Design review of a nanobody against CopC

The target is the copper resistance protein CopC from Methylophilus methylotrophus, and the binder is a 121-residue nanobody (VHH).

Target sequence: MVRLWWCMCLIGLSLFSSVAECHTRLISSNPARDQVLGNSPGHLTLTFSAPVESEFSRIELVKEKDQAWQVLKVRVEGKTLHGDLPKLLPGTYVVRWRVLARDGHAQRGQFRFELR

Starting nanobody: QVQLQESGGGVVGPGGSLRLACAFSGRDIRRYLIAWFRQTPGEERDFVAAISASGSFISYGDFVEGRFTITRDNAKNTVNLQMNFLKPEDTADYYCAALSPSSMSEGYDYWGQGTQVTVSS

Backbone model:
Amino acid sequence: MVRLWWCMCLIGLSLFSSVAECHTRLISSNPARDQVLGNSPGHLTLTFSAPVESEFSRIELVKEKDQAWQVLKVRVEGKTLHGDLPKLLPGTYVVRWRVLARDGHAQRGQFRFELR
Amino acid sequence: QVQLQESGGGVVGPGGSLRLACAFSGRDIRRYLIAWFRQTPGEERDFVAAISASGSFISYGDFVEGRFTITRDNAKNTVNLQMNFLKPEDTADYYCAALSPSSMSEGYDYWGQGTQVTVSS
């Protein structure tokens, strides 16, 4: 509701307030967002800003022509979530993920990559 | 009807203790991560504690400072929050919430109605 017309005031307050709580967020992935690949990747890695909880972390993959999401087998190493990929055929893929942060908040996102 | 139900709230003096319980009606609570949140009027919800389905992951909000302990009681199909050394600033509505490992939603799948904790002299 107050997003636009309070921006200047909020920006000023933000400069003097360094205590704004940061959510755990995706820092990087491999394949990267919108990356175009020539070969089928064997693995998917997602690196987060803070450690994530393995039991409630999840990665799903869909090829744009397909209608069903595939759940990947995952492992956690600190801030990094690893997913096992099957042999992929050329196409555009959407990855969606959900992690549980140590502050009890569930976070999600998605990105895509292309295999030629 | 399936729902989470909190119990154990009440009025206690500063330094006192309360034990909250979160029970799942019609579901096996052992399949869920259970978290506690609290809220005072006009404030956003604060994270209090969480325990994973297996019990291997436990986390607390910073303000807890070692005063609270979250545990699972599988025999009673509950998750409990032992609250010790209570302070007036702990006065709030306390809510439990459940998260399924298969959920892709942002946030928790189920919430209870809340139980009031009041810390006063």

The site combines strand residues of the target (R58, E60, R96–R98, L100, A101 and G104–R108) with loop residues (E53–F56, R102 and D103). Numbering is sequential along each chain and follows no antibody scheme, and every substitution is in the binder. All structures and outcomes here are computed rather than measured, so real binding may differ.

Following M104K in CDR3, the complex shows sharply impaired predicted binding. The methionine lies against target R58, E60, R96, W97 and R98, whereas the lysine variant cannot be placed reliably. A neutral, flexible side chain probably suits the hydrocarbon stems of these residues better than another positive charge among the arginines.

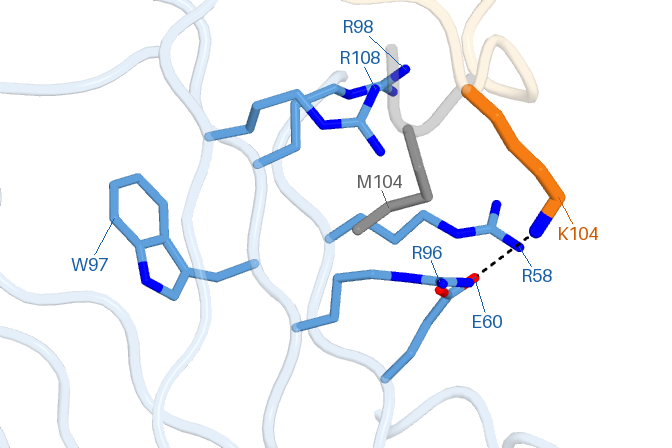
M104K near target R58, E60 and R96–R98, with the old side chain in gray, the new one in orange and target residues in blue. Throughout, dashed lines are the polar contacts of just the one model drawn; the text counts only contacts that most of the models share.

Y108F in CDR3 seems to hurt predicted binding badly. The tyrosine rests on target G104 and hydrogen-bonds to its backbone, and with phenylalanine the pose becomes uncertain. Only the hydroxyl is removed, which suggests that this hydrogen bond is an important anchor.

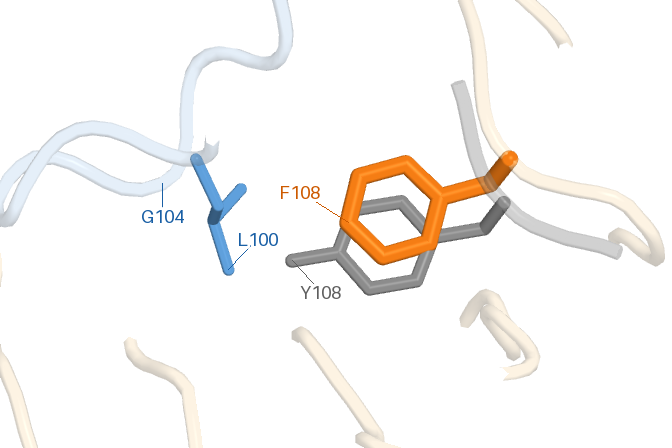
Y108F with target L100 and G104.

For S102D in CDR3, the predicted verdict is neutral. Serine and aspartate both only graze target R58 and R98, so the added negative charge finds no firm partner.

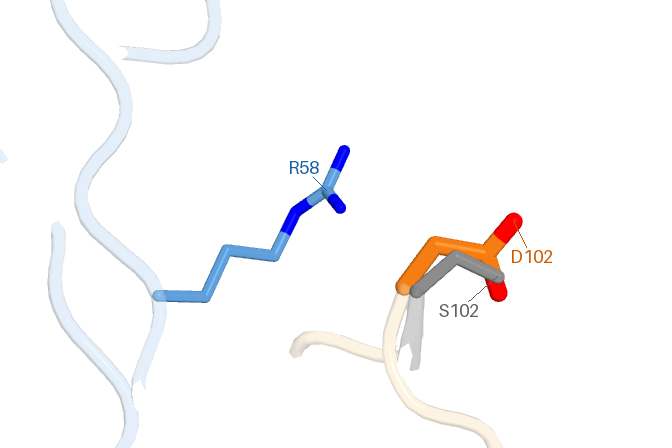
S102D with target R58.

Following S102T, modelled binding is essentially unchanged. Threonine makes the same faint contact with target R58 and R98, and its extra methyl appears neither to fill a gap nor to clash.

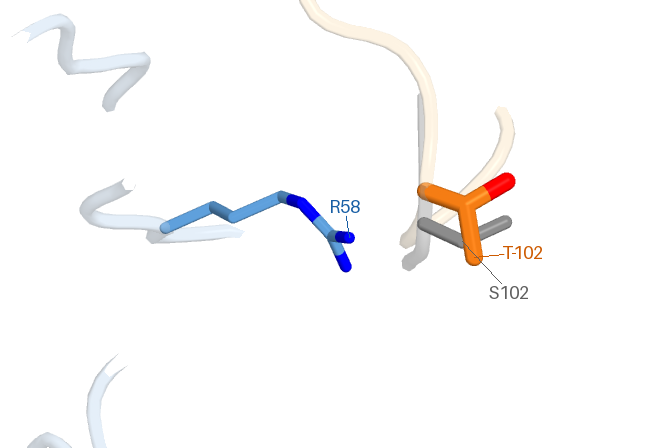
S102T with target R58.

Y32H in CDR1 with L99A in CDR3 looks harmful to predicted binding. Binder L99 sits against target F56, which Y32 only brushes, and the variant has no dependable pose. Losing the leucine's hydrophobic contact is a plausible cause, but the two substitutions cannot be separated.

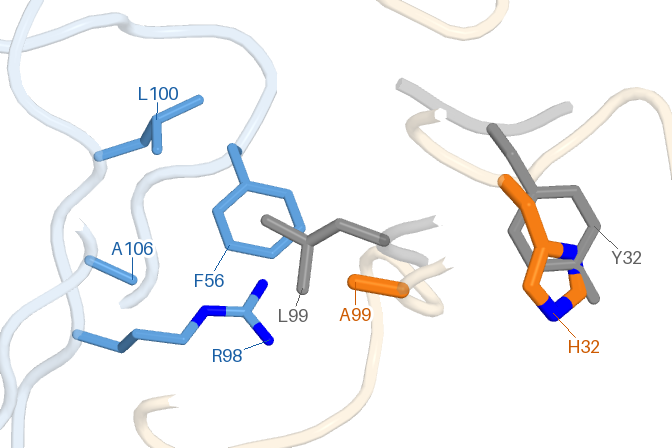
L99A and Y32H with target F56, R98, L100 and A106.

The computed verdict on G107V in CDR3 is neutral. Glycine skims target A106, and valine keeps no lasting contact. Next door, binder E106 gains packing on target A106 and Q107 and a hydrogen bond to the R108 backbone, without any clear benefit.

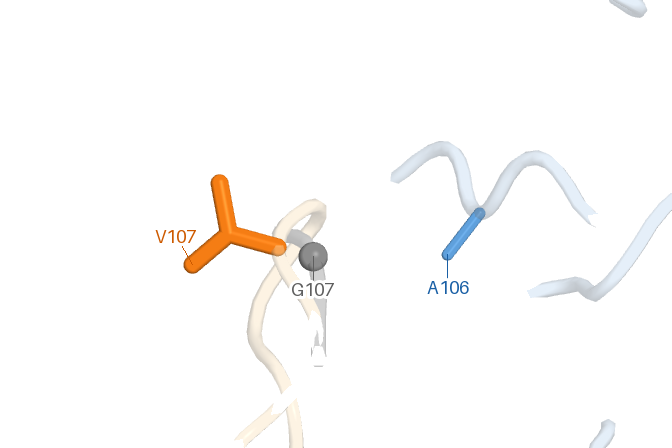
G107V with target A106.

Following G107K and Y108K together, predicted binding is much weaker. The pair replaces a marginal contact with target A106 and the tyrosine's hold on target G104, and no trustworthy pose remains. Given Y108F, losing the tyrosine may be explanation enough, although two new positive charges near an arginine-rich surface could contribute.

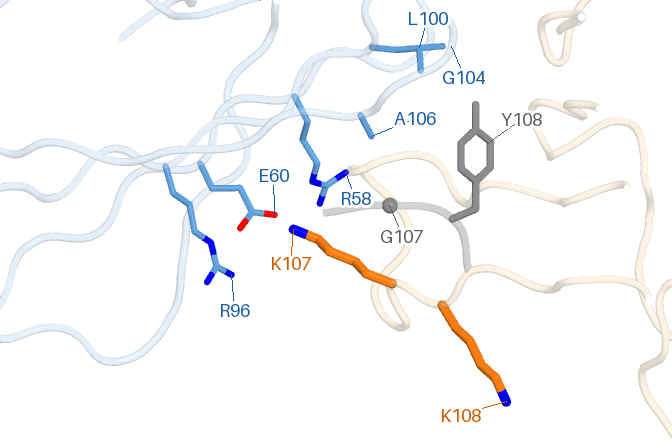
Y108K and G107K, laid onto the earlier design's pose, with target R96, L100, G104 and A106.

L33W in CDR1 with S103D in CDR3 appears to hurt modelled binding. Binder L33 packs against target F56 and L100, and S103 makes a backbone hydrogen bond with target R98. The variant's placement is unresolved. Tryptophan may be too bulky, or aspartate may disturb the loop.

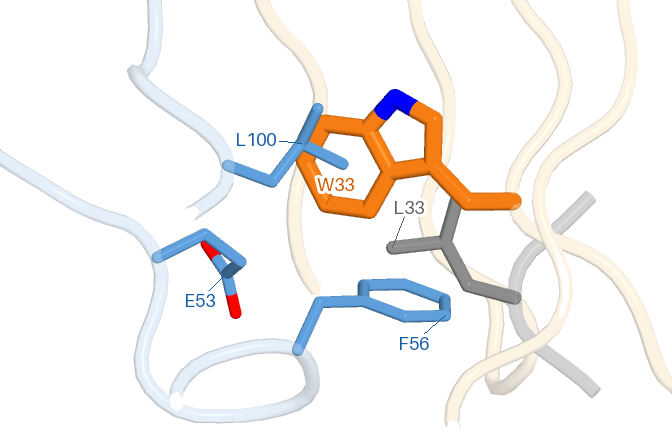
L33W with target E53, F56 and L100.

For P101R with G107M, both in CDR3, the predicted verdict is a gain. Arginine keeps the proline's contact with target F56 and its backbone hydrogen bond to R98, and adds packing and a salt bridge with target E55. Binder S103 and S105 gain hydrogen bonds to target R98, and binder E106 now rests on target A106. The methionine has no steady contact, so arginine is the likelier contributor, though neither is tested alone. Both carry forward in the best design so far.

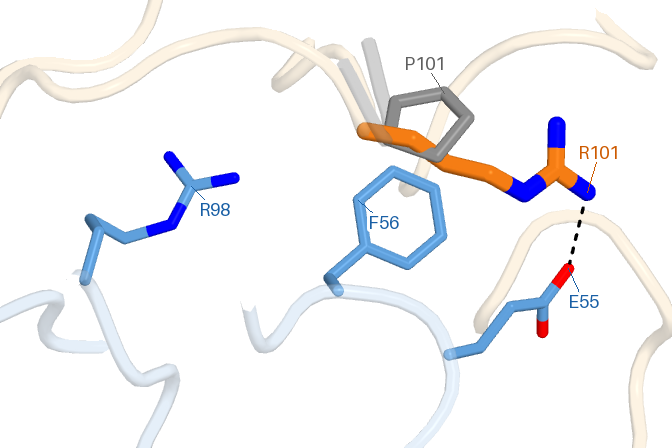
P101R with target E55, F56 and R98.

Following R31S in CDR1, predicted binding stays about level. Either residue is at the very fringe of target F56, so the long, charged side chain seems dispensable.

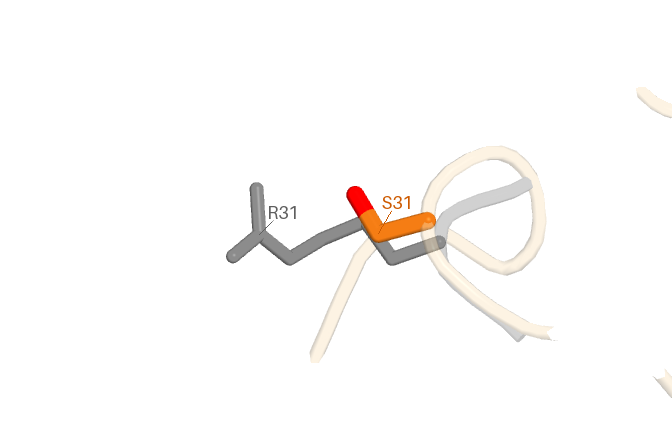
R31S, with no target residue close enough to be drawn.

S102D, now alongside binder R101 and M107, seems neutral for predicted binding. This time aspartate turns a glancing contact with target R58 into a salt bridge, while binder S103 loses a hydrogen bond to target R98. The two effects may cancel, and an exposed salt bridge is often worth little.

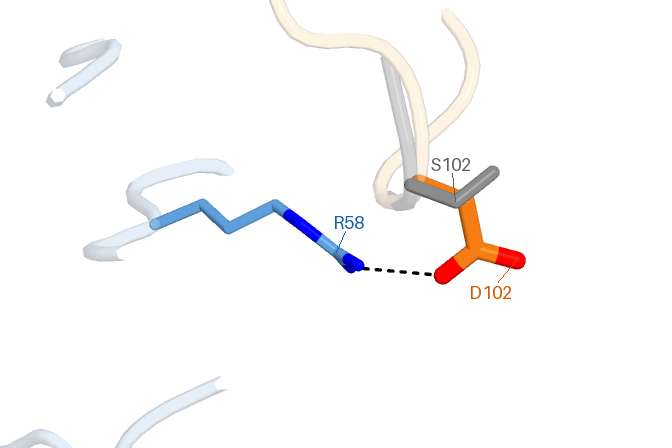
S102D with target R58.

The computed verdict on F57Q in CDR2 with S103Y in CDR3 is a large loss. Binder F57 lies against target E53 and R102, and S103 hydrogen-bonds to target R98 through backbone and side chain. No convincing pose emerges for the variant. Removing the flat ring or crowding R98 with tyrosine could each be responsible.

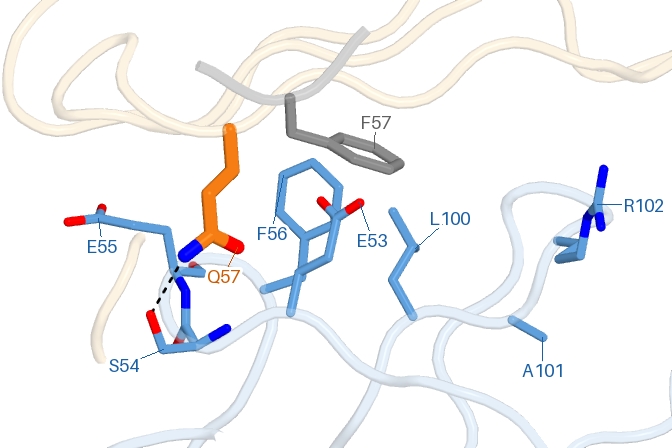
F57Q with target E53, L100 and R102.

Following R101D, the complex shows impaired predicted binding. Aspartate still touches target F56 but gives up the salt bridge and packing with E55 and the backbone hydrogen bond to R98. Binder L99, S103 and S105 also lose contacts with target R98. A negative charge near target E55 probably pushes this part of CDR3 out of place.

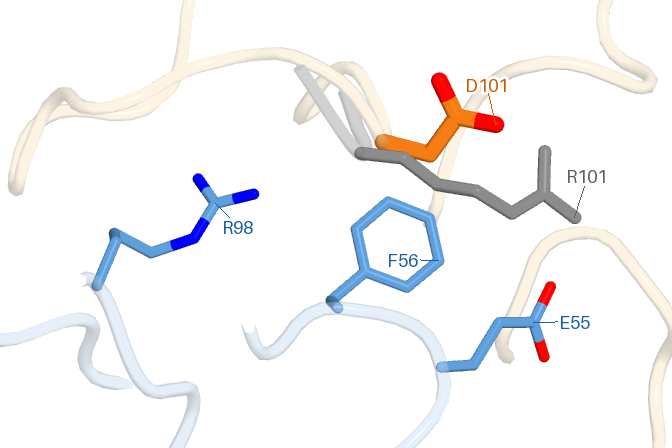
R101D with target E55, F56 and R98.

L99E with E106Q, both in CDR3, seems to hurt predicted binding severely. Binder L99 packs among target F56, R98 and L100, while E106 lies along target A106–R108 and hydrogen-bonds to the R108 backbone. The variant cannot be positioned with confidence. Putting a charge into the leucine's largely hydrophobic surroundings is the likelier problem, but glutamine may share the blame.

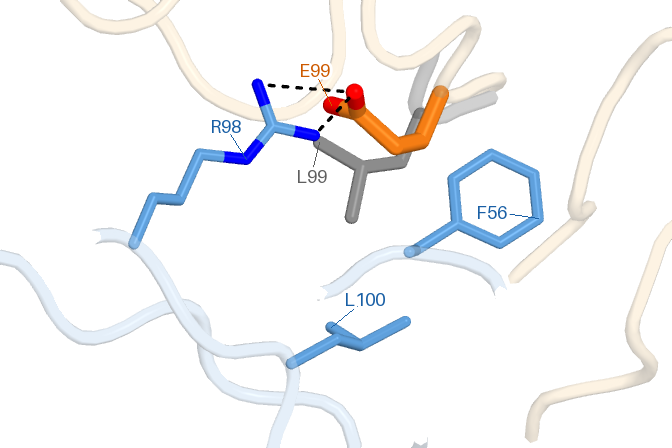
L99E with target F56, R98 and L100.

For E106Y alone, the predicted verdict is a loss. Tyrosine keeps contact with target R108 but loses the hydrogen bond to its backbone and the packing on target A106 and Q107. Binder L99 also leaves target L100, and S103 drops a hydrogen bond to target R98. The slimmer, acidic glutamate apparently fits this strand better.

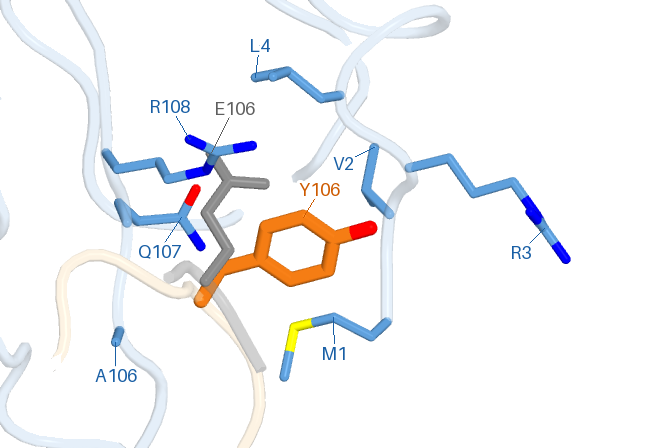
E106Y with target A106, Q107 and R108.

Following L33F with S102G, modelled binding is far poorer. Phenylalanine retains target F56 and L100 and reaches E53, while position 102 stays marginal. Binder A53 and R101 gain hydrogen bonds with target E55, but binder L99 loses target F56 and R98, and S100 loses its backbone hydrogen bond to R98. The larger ring may displace CDR3, or glycine may loosen it. Either way, the new contacts do not compensate.

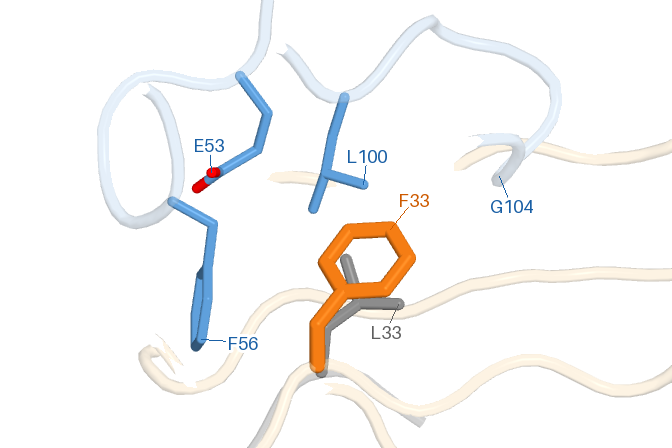
L33F, with the old binder laid onto the new pose, near target E53, F56, L100 and G104.

S52N in CDR2 seems to help predicted binding. Serine hydrogen-bonds only to target E55, whereas asparagine bonds to both E53 and E55 and packs against them and F56. Binder A53 and M104 gain backbone hydrogen bonds to target E55 and R108, respectively. Binder L99 loses target F56, and R101 loses its E55 salt bridge and its backbone bond to R98, so that bridge is evidently not essential. The longer amide probably fits the acidic loop well enough to outweigh these losses, and it is kept.

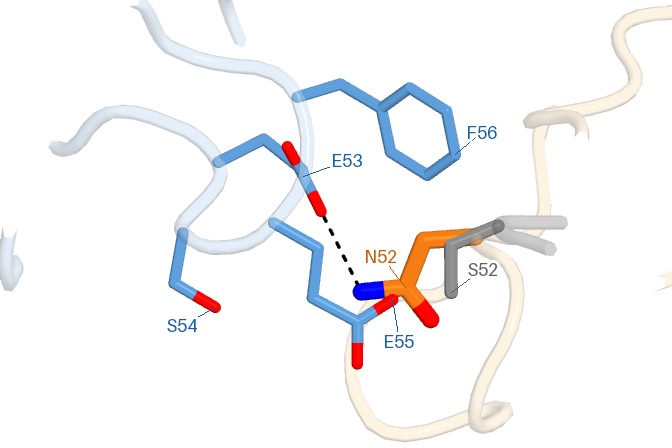
S52N with target E53, S54, E55 and F56.

The best design overall carries S52N, P101R and G107M. It is predicted to bind far better than the starting nanobody, with moderate confidence in the modelled interface.

Final nanobody: QVQLQESGGGVVGPGGSLRLACAFSGRDIRRYLIAWFRQTPGEERDFVAAINASGSFISYGDFVEGRFTITRDNAKNTVNLQMNFLKPEDTADYYCAALSRSSMSEMYDYWGQGTQVTVSS

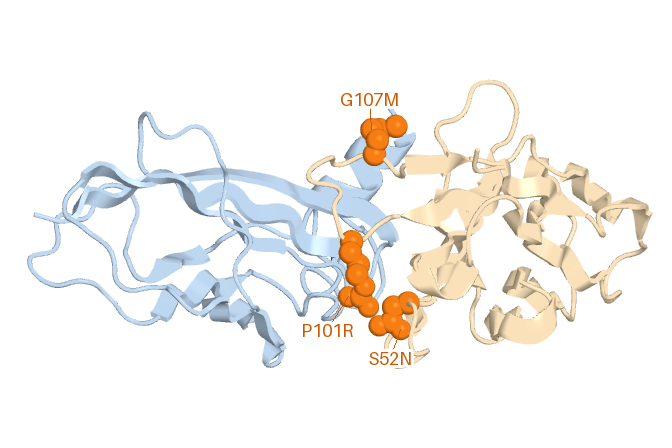
The final complex, with the target in pale blue, the binder in pale orange and side chains that differ from the start as orange spheres.

Along the target's strands, the predictions favor a neutral, flexible methionine at binder position 104, a tyrosine at 108 to hydrogen-bond with the backbone of target G104, and a glutamate at 106 beside target R108. Binder S100 and S103 hold target R98 through hydrogen bonds. At the target's E53–F56 loop, they favor asparagine at binder position 52, supported by hydrogen bonds from binder A53 and S54, and arginine over aspartate at 101. The leucines at 33 and 99, the phenylalanine at 57 and the serine at 103 are worth keeping, although the evidence comes only from paired substitutions.

Binder positions 31, 102 and 107 tolerate some change, but altering them alone brings no predicted gain. The predictions argue against lysine at 104, removing the hydroxyl at 108, an acid at 101 and tyrosine at 106. More tentatively, they discourage large aromatics at 33 or 103 and a small or charged residue at 99.